# Shaping a minibinder for a bacterial NIPSNAP domain-containing protein

The binder covers a surface of this NIPSNAP domain-containing protein where helices, strands and loops meet. Leucine, valine and aromatic side chains offer nonpolar packing, while the loops present several charged groups. Every effect on binding described here, like every structure, is computed rather than measured.

Target sequence: MSLVVKLEDDLGERGEWVMLHAIVPGNGDSAFPLLSGIDPFGKTVFNHLQMAVFLSEWDRVKDRARDESQMEAWQKVKAMAEHCRGDRDLYLRFVGN

Starting binder, 63 residues: LRELFNRLKALAEDDPKYRRLFAGPLAEIERAIEEGGYSEEAERRYETDARVMIEFIEKRRAQ

A model of the two together, with the target as the first chain:
Amino acid sequence: MSLVVKLEDDLGERGEWVMLHAIVPGNGDSAFPLLSGIDPFGKTVFNHLQMAVFLSEWDRVKDRARDESQMEAWQKVKAMAEHCRGDRDLYLRFVGN
Amino acid sequence: LRELFNRLKALAEDDPKYRRLFAGPLAEIERAIEEGGYSEEAERRYETDARVMIEFIEKRRAQ
Repeated sequence: MSLVVKLEDDLGERGEWVMLHAIVPGNGDSAFPLLSGIDPFGKTVFNHLQMAVFLSEWDRVKDRARDESQMEAWQKVKAMAEHCRGDRDLYLRFVGN
Repeated sequence: LRELFNRLKALAEDDPKYRRLFAGPLAEIERAIEEGGYSEEAERRYETDARVMIEFIEKRRAQ
């Protein structure tokens, strides 16, 4: 399962993105109430107000990274979420396929 | 803003996991409402933030 993660504003500016492979918790995983709500086949958007919880859950996702590519993707998403937390004009979007 | 806040609060309180998940964001929006004096632009941004969170809950409940 793969997801594209984008850091965007209302106008589509910023353009940062990363591809994730098999790292996001599955639907209904009670240990990850926010992340398990990501639609693997659609779009899910988080705002800056949600980043405290997002980052708390994301730190626990680190153990799912199985190789250097996944670890790099994990780190990029963490940086994007920290950026989103500090800027109310930014949104973190997950796009599934 | 007040209408969207009330809707988000009601949706989040209907499920214990969402109550905790959205407690922080709800507190931030409530504080903004209580302080008042925000610009029209700030109001639109708070409304967008609330809509993002409402959509998250509603999509999950519809599934």

The binder's second helix rests against target Pro33, Leu34 and Leu49. Its third helix reaches from target Arg88 and Asp89, across Tyr91 and Phe46, to Asp39. Each round makes replacements in the working design, the best binder so far, and is judged against it.

## Round 1

Q: What does changing threonine 48 to arginine, in the binder's third helix, do?

A: It is predicted to be neutral. Thr48 lies against target Tyr91. Arg48 keeps that contact, hydrogen-bonds to the tyrosine and forms a salt bridge with target Asp10. The cost of ordering a long, charged side chain may offset these gains. Thr48 stays.

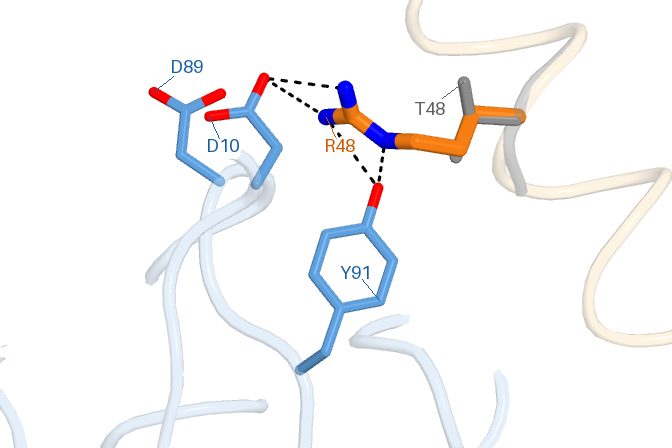
Threonine 48 to arginine, with the old side chain in gray, the new one in orange, and target Asp10, Asp89 and Tyr91 in blue. Throughout, dashed lines are the polar contacts of just the one model drawn; a bond that most other predictions lack is treated as absent in the text.

## Round 2

Q: How does valine 52 to isoleucine, one turn along the same helix, fare?

A: It is expected to help. Val52 touches target Val45, Phe46 and Tyr91, whereas Ile52 touches Val45 and Tyr91. Elsewhere, binder Arg45 gains a salt bridge to target Asp10. The extra carbon may fit the target's strands more snugly, though the contacts alone do not show this. Ile52 enters the working design.

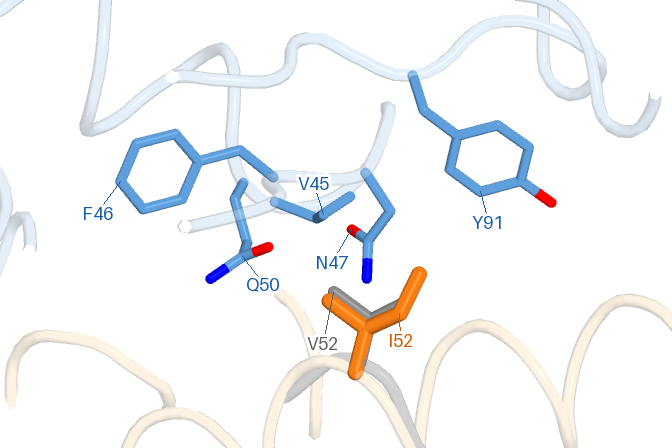
Valine 52 to isoleucine, with target Val45, Phe46 and Tyr91.

## Round 3

Q: With Ile52 in place, what is the effect of threonine 48 to arginine?

A: The prediction is again neutral. Arg48 retains threonine's contact with target Tyr91 and pairs with target Asp10, but binder Arg45 loses its own bridge to that aspartate. One salt bridge seems simply to replace another, and the replacement is set aside.

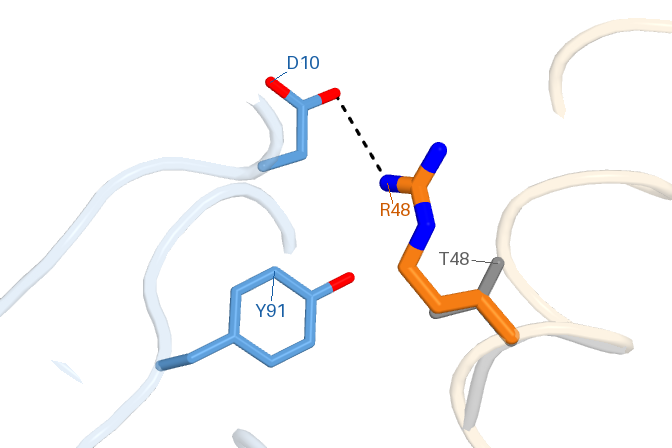
Threonine 48 to arginine, beside target Asp10 and Tyr91.

## Round 4

Q: What follows from tyrosine 46 to phenylalanine together with phenylalanine 56 to isoleucine, both in the third helix?

A: The predicted effect is strongly negative. Binder Tyr46 only grazes target Arg88, while binder Phe56 nestles against target Leu34, Gly37, Thr44 and Phe46. The variant cannot be placed reliably, so its contacts are unknown. Losing the broad ring at 56 is the likelier cause, but neither replacement is tested alone. Both are dropped.

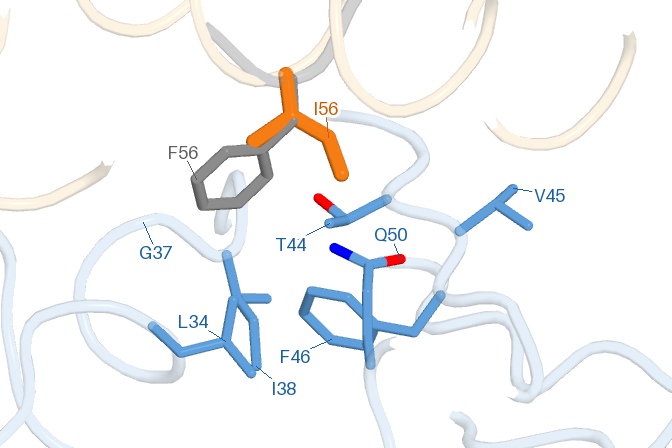
Phenylalanine 56 to isoleucine, laid onto the earlier design's pose, with target Leu34, Gly37, Thr44 and Phe46.

## Round 5

Q: What happens on changing lysine 17 to valine in the second helix?

A: The variant performs about equally in silico. Either side chain touches target Pro33, which suggests that this contact needs no charge. Binder Phe56 loses touch with target Thr44 at no evident cost. The working design keeps Lys17.

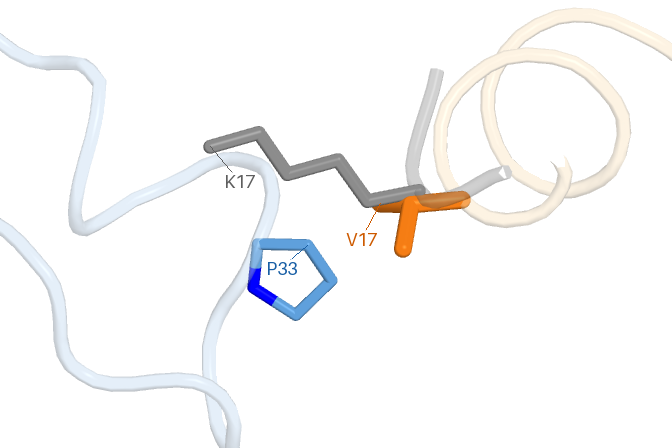
Lysine 17 to valine, next to target Pro33.

## Round 6

Q: How do leucine 21 to tyrosine, in the second helix, and arginine 45 to tryptophan, in the third, fare together?

A: The pair is predicted to be highly deleterious. Leu21 sits against target Pro33 and Leu34, but Tyr21 meets target Val53 instead. Trp45 leans on target Arg88, giving up arginine's salt bridges to target Asp10 and Asp89. Either bulky ring could be responsible, and neither is carried forward.

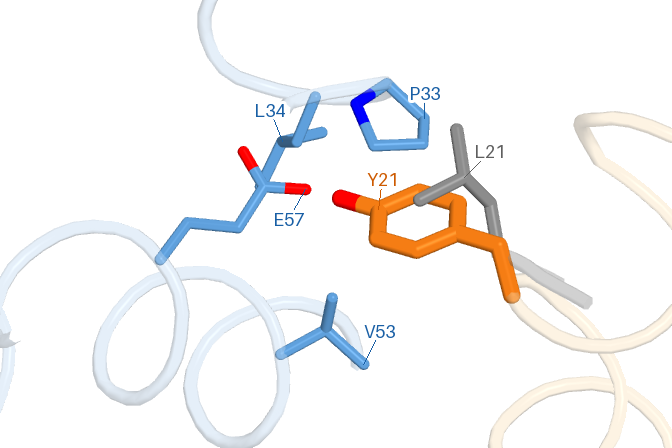
Leucine 21 to tyrosine, with target Pro33, Leu34 and Val53.

## Round 7

Q: What comes of aspartate 49 to phenylalanine in the third helix?

A: By the model, this variant is far less likely to bind. Asp49 touches target Asn47 and Leu49 and makes a backbone hydrogen bond with the asparagine. Phe49 adds contacts with target His48 and Tyr91 but loses that bond, and binder Arg45 loses its bridge to target Asp10. The site appears to suit a small polar group better than a large ring. Asp49 remains.

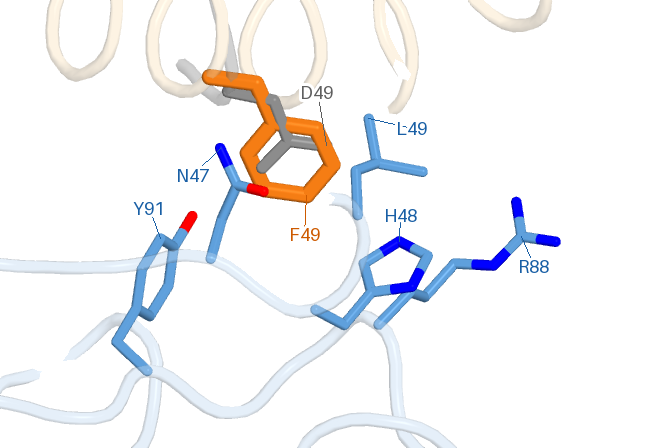
Aspartate 49 to phenylalanine, among target Asn47, His48, Leu49 and Tyr91.

## Round 8

Q: What does isoleucine 29 to leucine do in the second helix?

A: It is expected neither to help nor to hurt. Both isomers rest on target Leu49, so this nonpolar contact seems tolerant of where the side chain branches. Ile29 is retained.

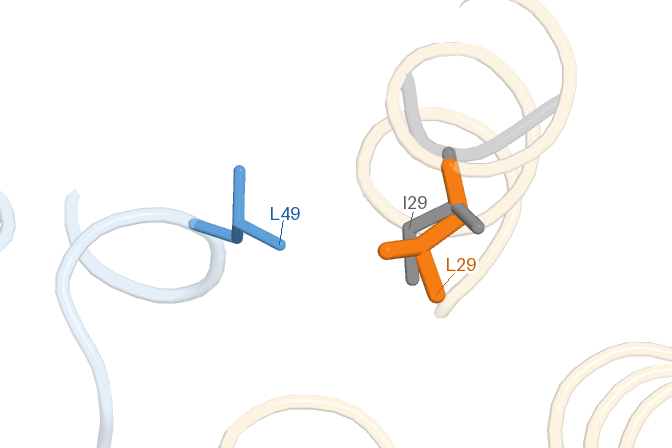
Isoleucine 29 to leucine, beside target Leu49.

## Round 9

Q: What is the effect of arginine 45 to isoleucine combined with isoleucine 52 to alanine, both in the third helix?

A: The combination underperforms badly in silico. In the working design, Arg45 pairs with target Asp10 and Asp89, and Ile52 covers target Val45 and Tyr91. No dependable arrangement emerges for the variant. Charge and nonpolar bulk are removed at once, so this round cannot separate their effects. The working design is unchanged.

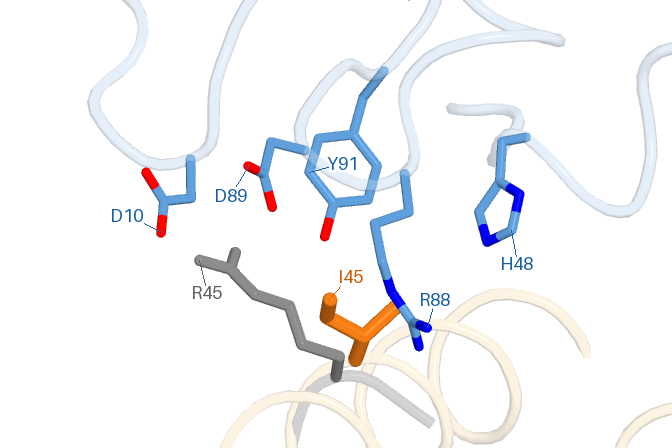
Arginine 45 to isoleucine, laid onto the earlier design's pose, with target Asp10, Arg88 and Asp89.

## Round 10

Q: How does arginine 45 to isoleucine fare alone?

A: It is predicted to be beneficial. Ile45 gives up the salt bridges to target Asp10 and Asp89 and settles against target Arg88. Plausibly, a compact, uncharged side chain can lie along that arginine without repelling it. Ile45 joins the working design. Since the round 9 variant differs from this one only by Ala52, its predicted loss traces to that truncation.

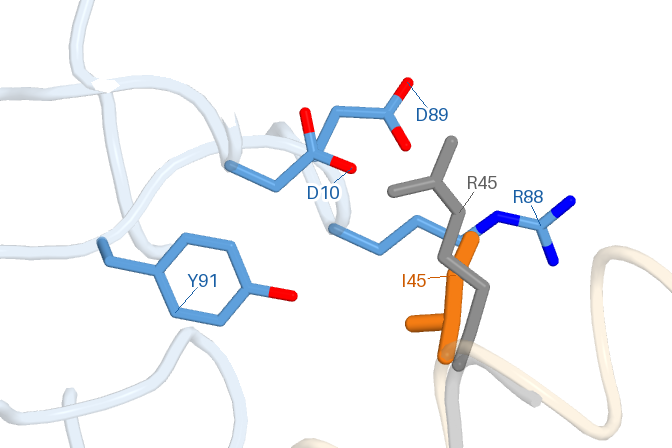
Arginine 45 to isoleucine, with target Asp10, Arg88, Asp89 and Tyr91.

## Round 11

Q: What happens on changing isoleucine 45 to valine?

A: The predicted effect is neutral. Valine keeps the contact with target Arg88, and binder Lys17 picks up one with target Pro33. A shorter branched side chain apparently serves as well here. Ile45 stays.

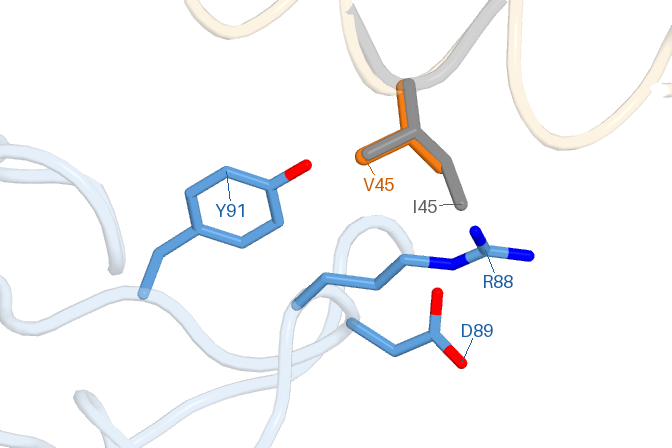
Isoleucine 45 to valine, near target Arg88, Asp89 and Tyr91.

## Round 12

Q: What do lysine 59 to tyrosine and arginine 60 to valine do near the end of the third helix?

A: Together they are expected to hurt greatly. Lys59 forms a salt bridge with target Asp39, while Arg60 touches target Gly37 and hydrogen-bonds to the backbone of target Ser36. The variant's position on the target is too uncertain to read contacts from. These long, basic side chains may anchor the helix end, though their separate contributions are unknown. Both replacements are discarded.

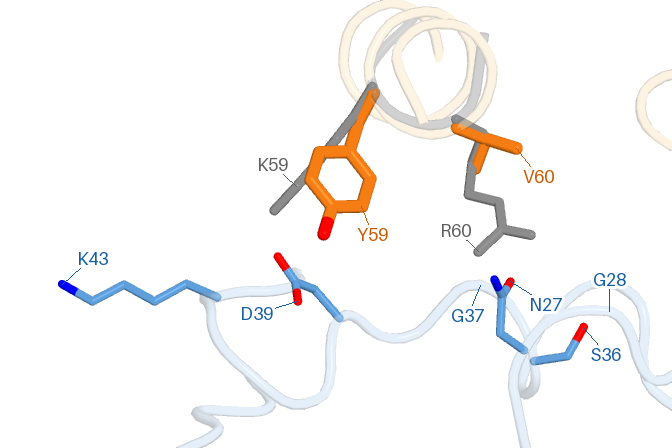
Lysine 59 to tyrosine and arginine 60 to valine, laid onto the earlier design's pose, with target Ser36, Gly37 and Asp39.

## Round 13

Q: What comes of threonine 48 to valine?

A: The variant is about as likely to bind, by the model. Valine has a methyl in place of threonine's hydroxyl and still touches target Tyr91, suggesting that the hydroxyl adds little. The working design keeps Thr48.

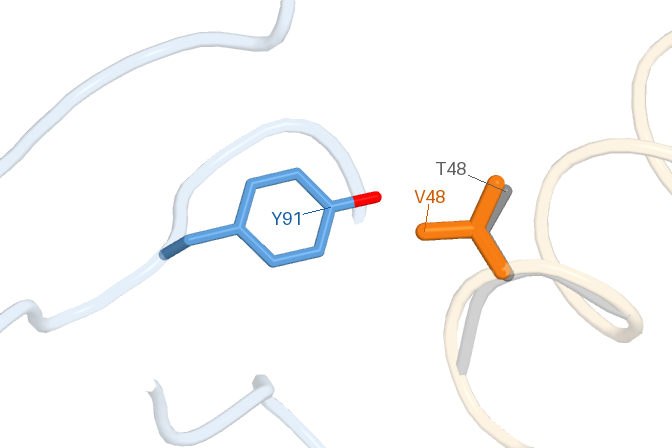
Threonine 48 to valine, beside target Tyr91.

## Round 14

Q: How does leucine 21 to tyrosine fare alone?

A: It is predicted to be strongly deleterious. Tyr21 keeps leucine's contact with target Pro33 but trades target Leu34 for Val53. The rigid ring with its polar tip probably fits this nonpolar patch poorly. That could account for round 6, although the effect of Trp45 remains unknown. Leu21 is retained.

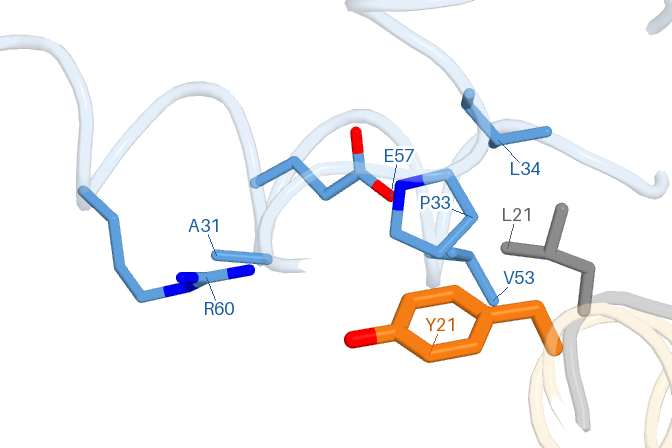
Leucine 21 to tyrosine, with target Pro33, Leu34, Val53 and Glu57.

## Round 15

Q: What follows from leucine 21 to methionine together with threonine 48 to arginine?

A: The pair outperforms the working design in silico. Like leucine, Met21 touches target Pro33 and Leu34. Arg48 keeps the contact with target Tyr91 and adds a salt bridge to target Asp10. Binder Asp49 moves a hydrogen bond from target His48 to Tyr91 and leaves target Leu49, while binder Phe56 leaves target Thr44.

Flexible methionine may mold to its patch, and Arg48 may be more useful now that binder Arg45 no longer competes for target Asp10. Neither is tested alone in this background, so the credit cannot be divided. Both are carried forward.

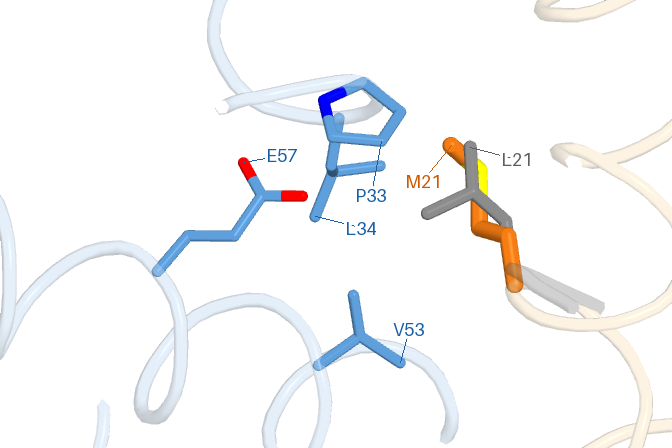
Leucine 21 to methionine, with target Pro33, Leu34, Val53 and Glu57.

## Round 16

Q: What does glutamate 41 to aspartate do in the third helix?

A: It is predicted to be neutral. Glu41 lies near the like charge of target Asp89, whereas the shorter Asp41 makes no consistent contact. Any repulsion relieved is presumably minor. Glu41 stays.

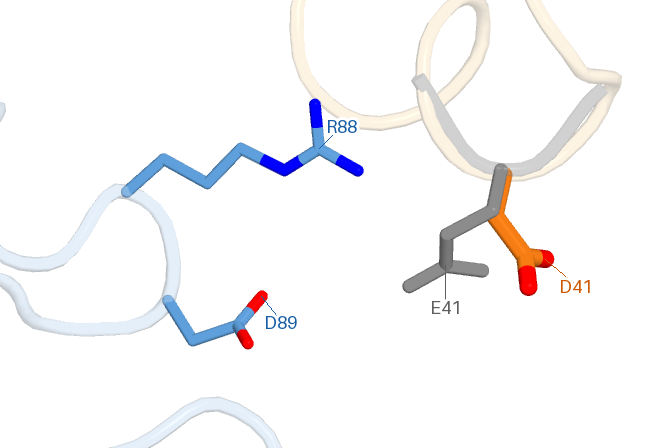
Glutamate 41 to aspartate, with target Arg88 and Asp89.

## The resulting design

The best design comes from round 15 and is far more likely to bind than the starting one, by the model. It carries leucine 21 to methionine, arginine 45 to isoleucine, threonine 48 to arginine and valine 52 to isoleucine, and its interface is predicted with confidence.

Final sequence: LRELFNRLKALAEDDPKYRRMFAGPLAEIERAIEEGGYSEEAERIYERDARIMIEFIEKRRAQ

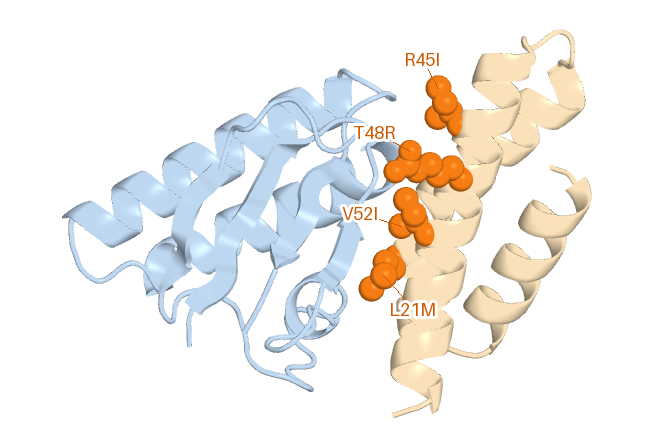
The final complex, with the target in pale blue, the binder in pale orange and the side chains that differ from the start as orange spheres.

## What this target wants from a binder

The predictions favor well-fitted nonpolar side chains: methionine or leucine at binder position 21 against target Pro33 and Leu34, isoleucine at 52 over target Val45 and Tyr91, and probably phenylalanine at 56 against target Leu34, Gly37 and Phe46. At 45, beside target Arg88, they prefer isoleucine or valine to arginine.

Among the binder's polar residues, they favor keeping Asp49 by target Asn47, and Lys59 and Arg60 by target Asp39 and Gly37. Binder Arg48, paired with target Asp10, is favored in the company of binder Met21 and Ile45. Binder positions 17, 29 and 41 tolerate the replacements tried.

The predictions argue against tyrosine at 21, phenylalanine at 49 and alanine at 52, and, on the evidence of paired replacements only, against removing the ring at 56 or the basic residues at 59 and 60.